Designing a minibinder for a bacterial nucleoid DNA-binding protein

The target was a bacterial nucleoid DNA-binding protein, one of the small proteins that help organize the bacterial chromosome.

Target sequence, possibly one domain of the protein: MNKGELVDQVAKMATVTKKQADAVITATFETIMEAVSEGDKVTLVGFGSFESRERKAREGRNPKTGEKMDIPATKVPAFSAGKQFREKVAPPKDE

Starting binder, a 77-residue minibinder: MSEEEIKGLSKKERRRLYRKTVFRLLMLMTALAIIRADEKKGKKLSEEEKKFKEEATKEVKENLELFAKLKEVEANQ

Folding the sequences together gives this model.
């Protein structure tokens, strides 16, 4: 599923125009990226959360030369799935 | 809220309002999609669900209007 297909389905499901759905979906992902880049955590109840996480500095190897090199600390975006999402993907077993 | 009221906000206040509006639209549109999917499957809505559907539909329209105004103000810098 690409963005255009997502936009089409959202427009039908939410009873808005394709143009409106496209604008809102685009603004949503742009807003999440901007907020996370500034150190904010974006939490969507019932879905999950987006945040920036720091990866510690470590020693690695240059992929072109194979030589040892220091890899500096870096920040990476991360998504944490909420309970409802995790259970939709892997339903709990009945007892 | 009018365009003139929006222009009177600080840059930080307009950005906060924009983000709030975007997330409110996301939540309302998702809830309406769930209700409408249930109706397509033949579920009869409770009175509470019917009231929510009507109110959320109105609020989506209001927030789409605010969203458009916020984008217009930003574009006219």
């Amino acid at each position: 599923m690409n963005k255009g297909e997502l936009v089409d389905q959202v427009a039908k499901m939410a009873t808005v125009t394709k143009k409106q759905a496209d604008a809102v979906i685009t603004a949503t992902f742009e807003t999440i990226m901007e907020a996370v880049s500034e150190g904010d955590k974006v939490t969507l109840v019932g879905f999950g959360s987006f945040e920036s996480r720091e990866r510690k500095a470590r020693e690695g190897r240059n992929p072109k030369t194979g030589e040892k090199m220091d890899i500096p600390a870096t920040k990476v975006p991360a998504f944490s799935a909420g309970k409802q999402f995790r259970e939709k993907v892997a339903p709990p077993k009945d007892e | 809220m009018s365009e003139e009221e929006i222009k009177g906000l600080s840059k930080k206040e307009r950005r906060r309002l924009y983000r709030k509006t975007v997330f409110r639209l996301l939540m309302l549109m998702t809830a309406l999609a769930i209700i409408r999917a249930d109706e397509k499957k033949g579920k009869k809505l409770s009175e509470e669900e019917k009231k929510f559907k009507e109110e959320a539909t109105k609020e989506v329209k209001e927030n789409l209007e605010l969203f458009a105004k916020l984008k217009e103000v930003e574009a006219n810098q």

The site ran along the target's helices and connecting loop from Val10 to Glu38, and took in a strand and loop region from Val42 to Phe47, along with the helical residues Gln84 and Lys88. All structures and outcomes here were computed by prediction, and none was measured. Each design made one or more swaps in the incumbent, the best binder so far, and was compared with it. The first incumbent was the starting binder, which the prediction could not place on the target with confidence.

Design 1, Leu64Glu, came out behind in the prediction. The swap put a negative charge in place of a hydrophobic side chain on the binder's third helix. Neither version had a reliable placement, so contacts could not explain the difference.

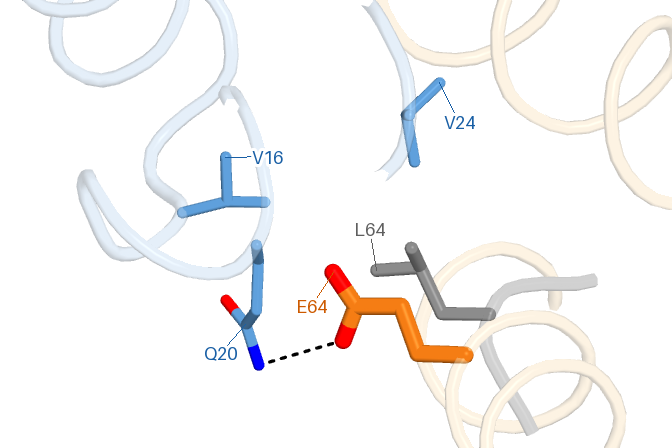
Leu64Glu is shown near target Val16, Gln20 and Val24, with the old side chain gray, the new one orange and target residues blue. Only one of the repeated predictions is pictured each time, with dashes for its possible hydrogen bonds; the description keeps to bonds found in a majority of the models.

Design 2 combined Arg15Glu + Phe67Val and also fell behind. It reversed a charge on the second helix and removed an aromatic ring from the third. With the binding arrangement still uncertain, the loss could not be traced to either swap.

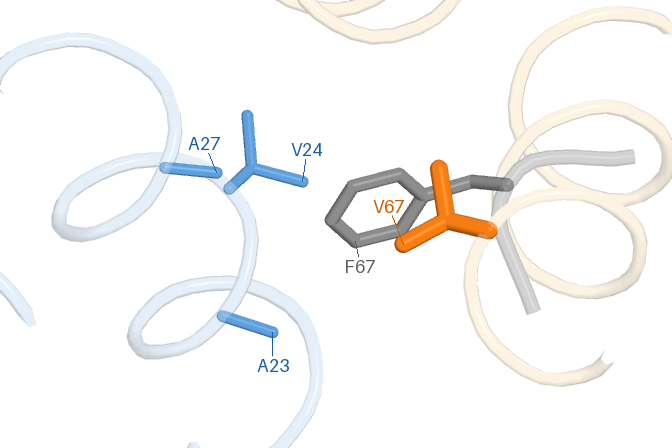
Phe67Val is shown with target Ala23, Val24 and Ala27.

With Val22Asn + Leu32Phe, design 3 trailed the incumbent. One hydrophobic position on the second helix became polar and another became bulkier. Again there were no dependable contacts to interpret, and the starting binder remained the incumbent.

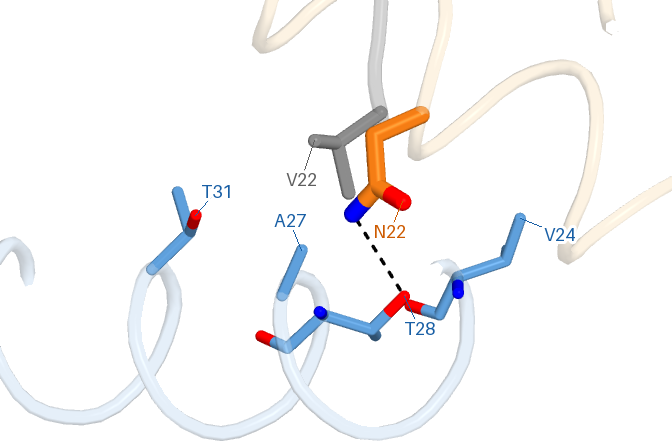
Val22Asn appears beside target Val24, Ala27, Thr28 and Thr31.

Design 4, Leu26Phe + Leu32Ile, came out ahead in the prediction. The binder now had a credible placement, with its second helix against the target. Its Phe26 rested on target Thr28, and its Ile32 on target Ala14. A broad aromatic ring may have helped seat the helix, but the swaps arrived together and neither could take sole credit. Both were carried forward.

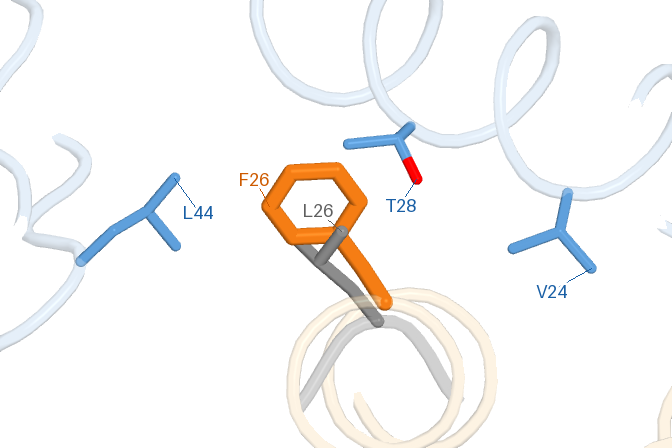
Leu26Phe is drawn with target Val24, Thr28 and Leu44.

Design 5, Val60Ala, finished behind the new incumbent. Val60, on the binder's third helix, had only grazed target Val16, yet with alanine the placement became uncertain. So light a contact hardly explained the result. The valine may also have supported the packing between the binder's own helices.

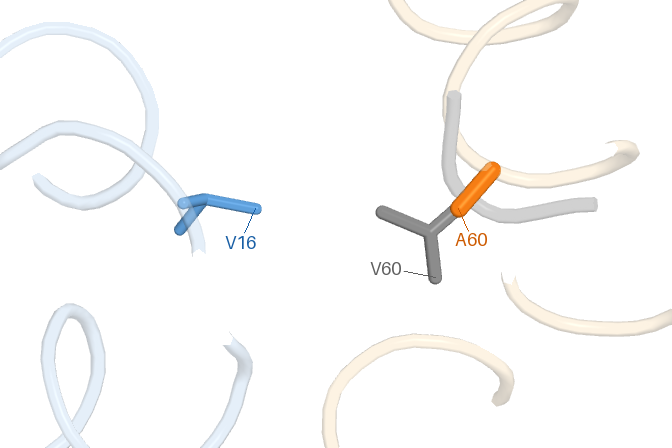
Val60Ala is shown next to target Val16.

Arg19Phe, in design 6, came out far behind. On the second helix, Arg19 had lain against target Thr31 and Ala35 and formed a salt bridge, a pairing of opposite charges, with target Glu38. With phenylalanine, the binder could no longer be placed confidently. A rigid, hydrophobic ring was probably a poor match for this acidic edge of the site, where a flexible, polar side chain could stay partly in water.

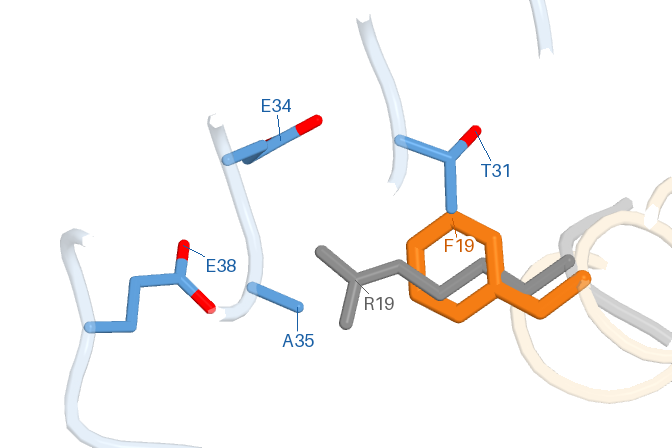
Arg19Phe is shown among target Thr31, Glu34, Ala35 and Glu38.

Design 7 carried Tyr18Lys + Val22Ile + Phe23Ile + Phe26Leu and trailed by a wide margin. In the incumbent, Tyr18 had brushed target Ala27 and Thr31, while Val22 sat on Ala27 and Thr28. The binder's Phe23 had covered target Thr31, Ile32 and Val42, and its Phe26 had met Thr28. The swaps removed aromatic rings along this face of the helix, and no dependable placement survived. Reshaping so much of the packing surface was a plausible cause, though no single swap could be blamed.

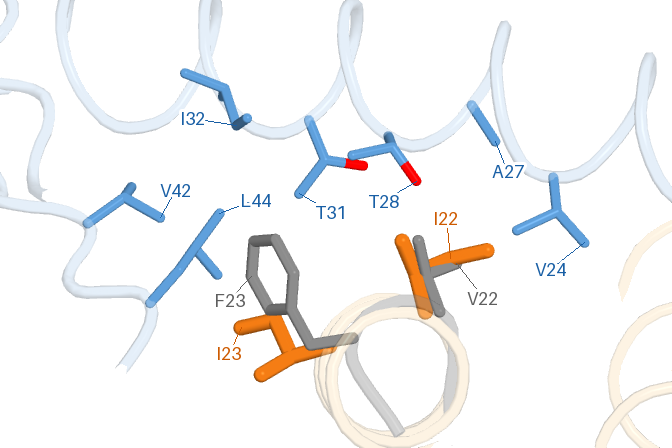
Val22Ile and Phe23Ile appear with target Val24, Ala27, Thr28, Thr31, Ile32, Val42 and Leu44.

For design 8, Met27Ile + Leu64Gly, the prediction was also far behind. Binder Met27 had made a glancing contact with target Val45, and binder Leu64 had leaned on target Gln20. The new design had no settled position on the target. Glycine offers no side chain for packing and tends to loosen a helix, so it was a reasonable suspect, but the branched isoleucine could have contributed too.

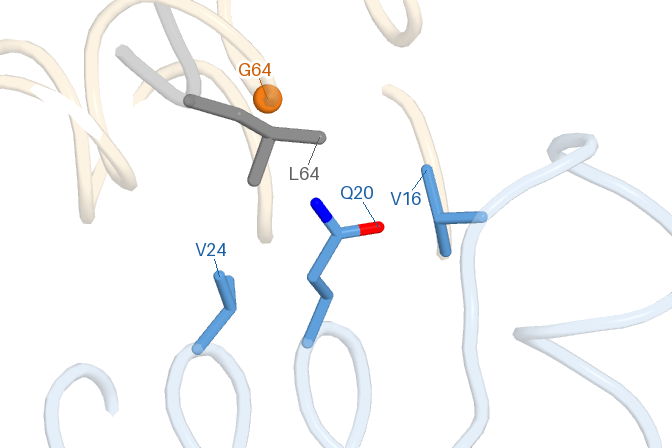
Leu64Gly is drawn near target Val16, Gln20 and Val24.

Design 9, Arg15Tyr + Arg19Met + Val22Pro + Met29Asn, fell a long way behind. Both binder arginines had paired with target Glu38. Val22 had rested on target Ala27 and Thr28, and Met29 on target Ala14, Ala21 and Val24. The swaps removed those charges, put a polar amide against a hydrophobic patch and introduced a proline, which interrupts a helix's backbone hydrogen bonds. Any of these might have helped make the placement unreliable.

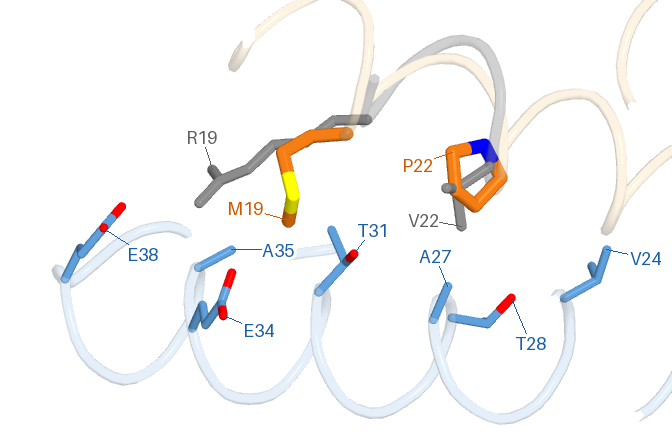
Arg19Met and Val22Pro are shown with the variant laid onto the earlier design's pose, beside target Val24, Ala27, Thr28, Thr31, Glu34, Ala35 and Glu38.

Design 10, Ala33Val, moved ahead in the prediction. Both the old and new side chains touched target Met13 from the second helix, and valine's extra methyl groups probably made a fuller hydrophobic contact. The gain came even though binder Lys41 now lay near target Lys88, a normally unfavorable meeting of positive charges. Val33 was kept in the incumbent.

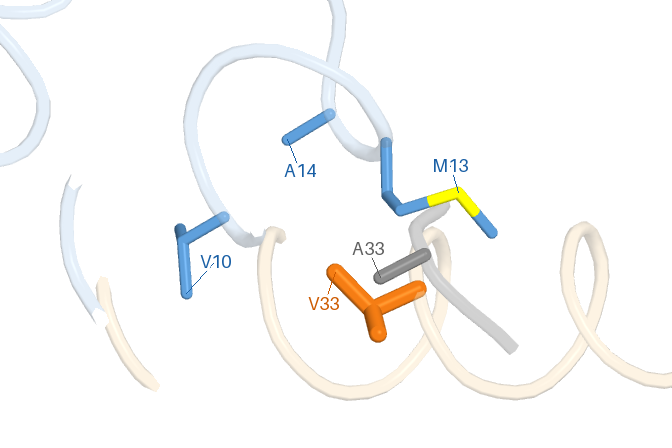
Ala33Val is shown with target Val10, Met13 and Ala14.

Met29Phe put design 11 far ahead. In the incumbent, Met29 had touched target Ala14 and Val24. Phenylalanine kept those partners and also reached target Val10 and Val16, while elsewhere binder Phe23 picked up target Leu44. The ring seemed to fill the hydrophobic patch more completely than the slender, flexible methionine had. Because it was made alone, this swap could be credited with the large predicted gain, and it was carried forward.

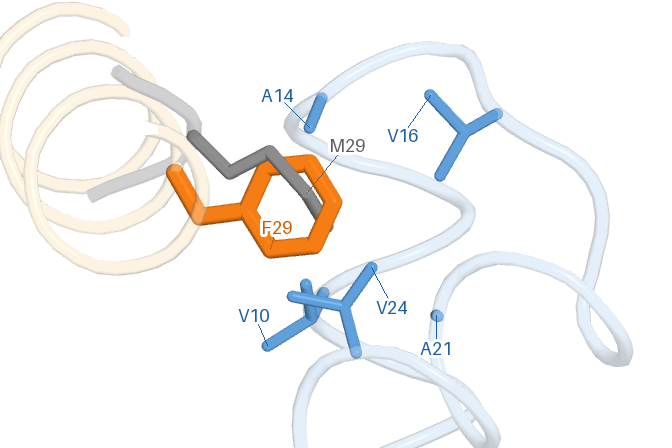
Met29Phe appears among target Val10, Ala14, Val16, Ala21 and Val24.

Design 12, Phe23Met, came out behind. Binder Phe23 had lain across target Thr31, Ile32, Val42 and Leu44. Methionine gave up Val42 and touched Thr28 instead, and the nearby binder Phe26 lost its contact with target Phe47. The more flexible side chain may have let this part of the helix settle differently, at a cost to its neighbor's packing.

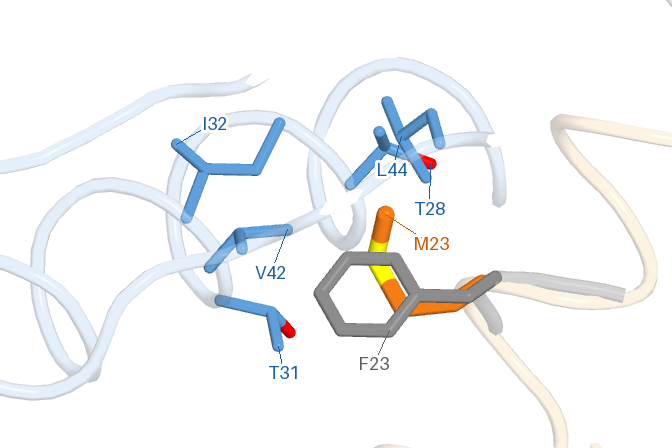
Phe23Met is drawn with target Thr28, Thr31, Ile32, Val42 and Leu44.

Design 13 brought together Phe23Leu + Ile34Arg + Lys40Glu + Lys53Val and finished ahead. Binder Leu23 held on to target Thr31 and Leu44 but no longer reached Ile32 or Val42. Binder Ile34 had had no consistent partner, whereas Arg34 hydrogen-bonded to target Gln84 and the backbone of Gly46. Binder Glu40 preserved the lysine's packing on target Met13 and added a salt bridge to target Lys12. Position 53, on the third helix, made no lasting target contact in either form. The new polar interactions may have outweighed the reduced packing at position 23, although no swap was tested alone. All four passed into the incumbent.

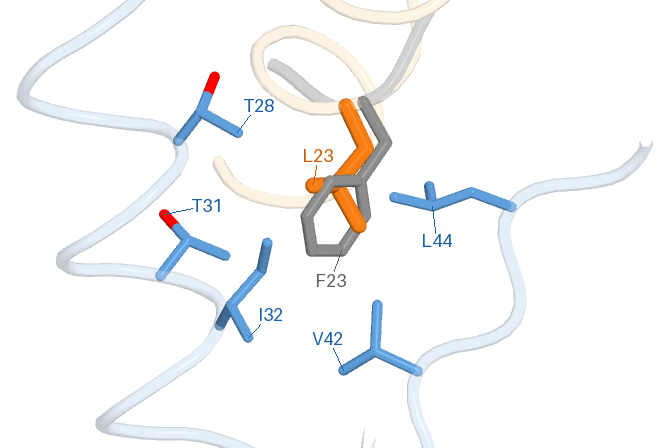
Phe23Leu is shown with target Thr28, Thr31, Ile32, Val42 and Leu44.

With Leu25Met + Phe26Leu + Val33Thr + Arg34Tyr, design 14 dropped far behind. Binder Met25 met target Val24 just as leucine had. Binder Leu26 still touched target Thr28 and Leu44 but fell short of Phe47, and the more polar Thr33 only skimmed target Met13. Binder Tyr34 leaned on target Lys88, giving up the arginine's hydrogen bonds to Gly46 and Gln84. Even the unchanged Phe29 slipped off target Val16. The loss probably reflected several weakened contacts together.

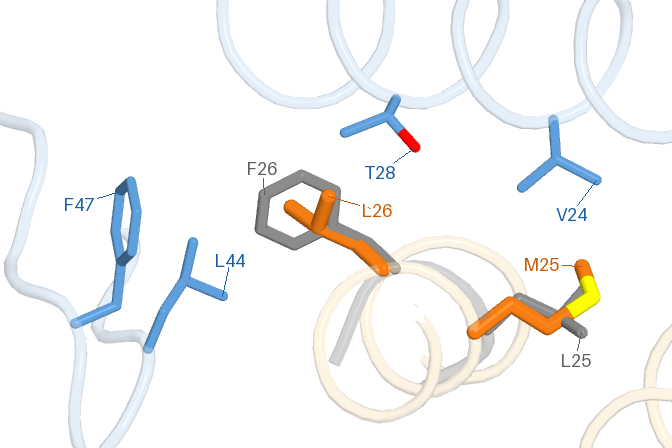
Phe26Leu and Leu25Met appear beside target Val24, Thr28, Leu44 and Phe47.

Design 15, Tyr18Leu + Arg36Pro + Glu40Leu + Leu64Met, came out far behind in the prediction. Binder Tyr18 had been only lightly engaged. However, Arg36 had packed against target Met13 and hydrogen-bonded to its backbone, Glu40 had paired with target Lys12, and Leu64 had rested on target Val16 and Gln20. After the swaps, the binder's position was uncertain. Proline and leucine could not supply those polar interactions, and the proline may also have bent the second helix.

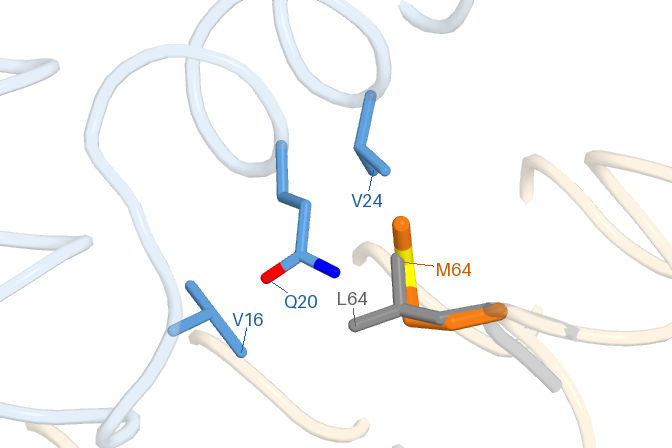
Leu64Met is drawn near target Val16, Gln20 and Val24.

Design 16, Arg19Asn, came out about level. In this incumbent, Arg19 had formed salt bridges with target Glu34 and Glu38 and packed against Thr31 and Ala35. Asparagine kept only Thr31, and binder Leu23 lost its own contact with that threonine. The salt bridges evidently added little, perhaps because water competes well for exposed charges. This suggested that the trouble in design 6 lay more in adding the ring than in losing the charge, though the two swaps were made in different incumbents. Arg19 stayed.

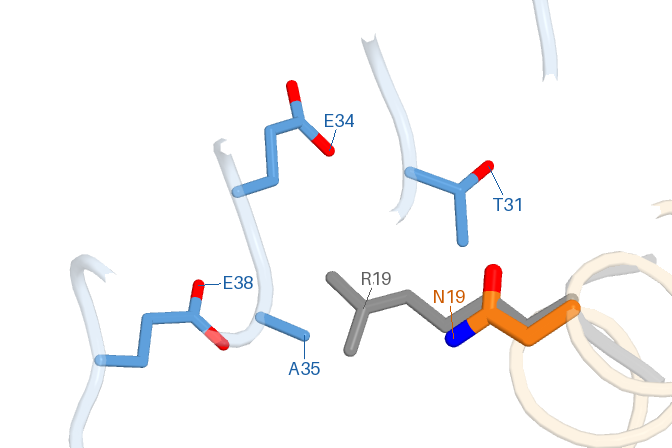
Arg19Asn is shown among target Thr31, Glu34, Ala35 and Glu38.

Arg15Gln + Asp38Leu left design 17 roughly even with the incumbent. Binder Arg15 had paired with target Glu38, and binder Asp38 with target Lys88. Neither replacement kept a regular contact with the target. These salt bridges at the ends of the interface also appeared dispensable, and the incumbent was unchanged.

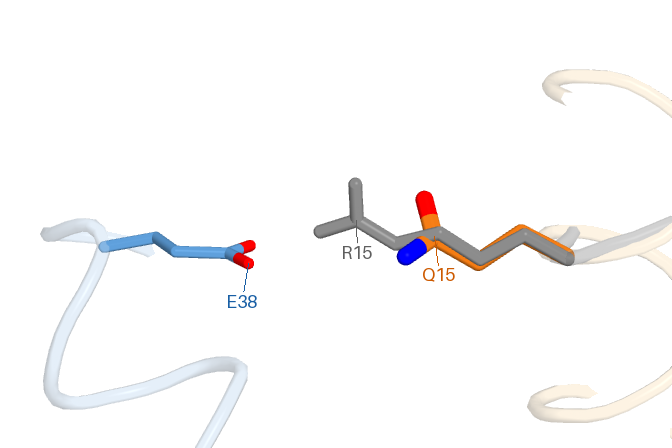
Arg15Gln is shown next to target Glu38.

The best binder overall was design 13, which carried Phe23Leu + Leu26Phe + Met29Phe + Leu32Ile + Ala33Val + Ile34Arg + Lys40Glu + Lys53Val. It came out far ahead of the start, with a confidently predicted interface.

Its sequence: MSEEEIKGLSKKERRRLYRKTVLRLFMLFTAIVRIRADEEKGKKLSEEEKKFVEEATKEVKENLELFAKLKEVEANQ

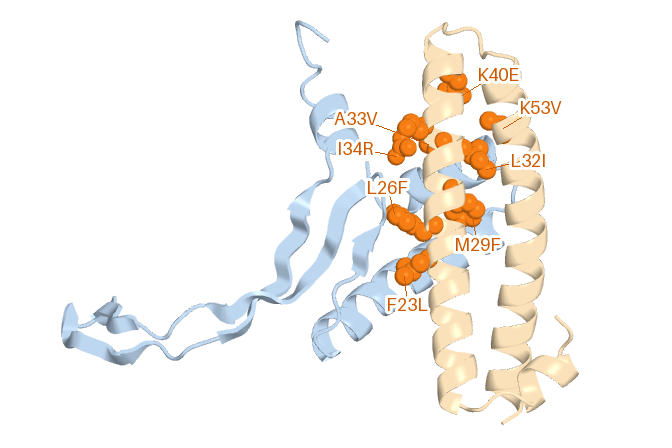
The whole final complex is shown with the target pale blue, the binder pale orange and the side chains that differ from the start as orange spheres.

The predictions favored a binder that laid a continuous hydrophobic helix face across this target. The clearest preferences were for phenylalanine at binder position 29, against target Val10, Ala14, Val16 and Val24, and for valine over alanine at 33, against target Met13. Phenylalanine at 26, reaching target Thr28, Leu44 and Phe47, was supported only by combined swaps. Binder Val22, Leu23, Leu25 and Met27 extended that face, with phenylalanine also workable at 23 and methionine less so. From the third helix, Leu64 and Phe67 added packing on the target between Val16 and Ala27, and Lys61 hydrogen-bonded to the backbone of target Thr15.

Around that core, the favored design had arginines at binder positions 34 and 36 to hydrogen-bond to the target's backbone at Gly46 and Met13, and a glutamate at 40 facing target Lys12, though their separate contributions were unknown. The salt bridges from binder positions 15, 19 and 38 appeared optional. The predictions argued against an aromatic ring at 19 and against trimming Val60 to alanine. Less directly, they also counted against proline or glycine within the contacting helices and polar side chains on the hydrophobic face.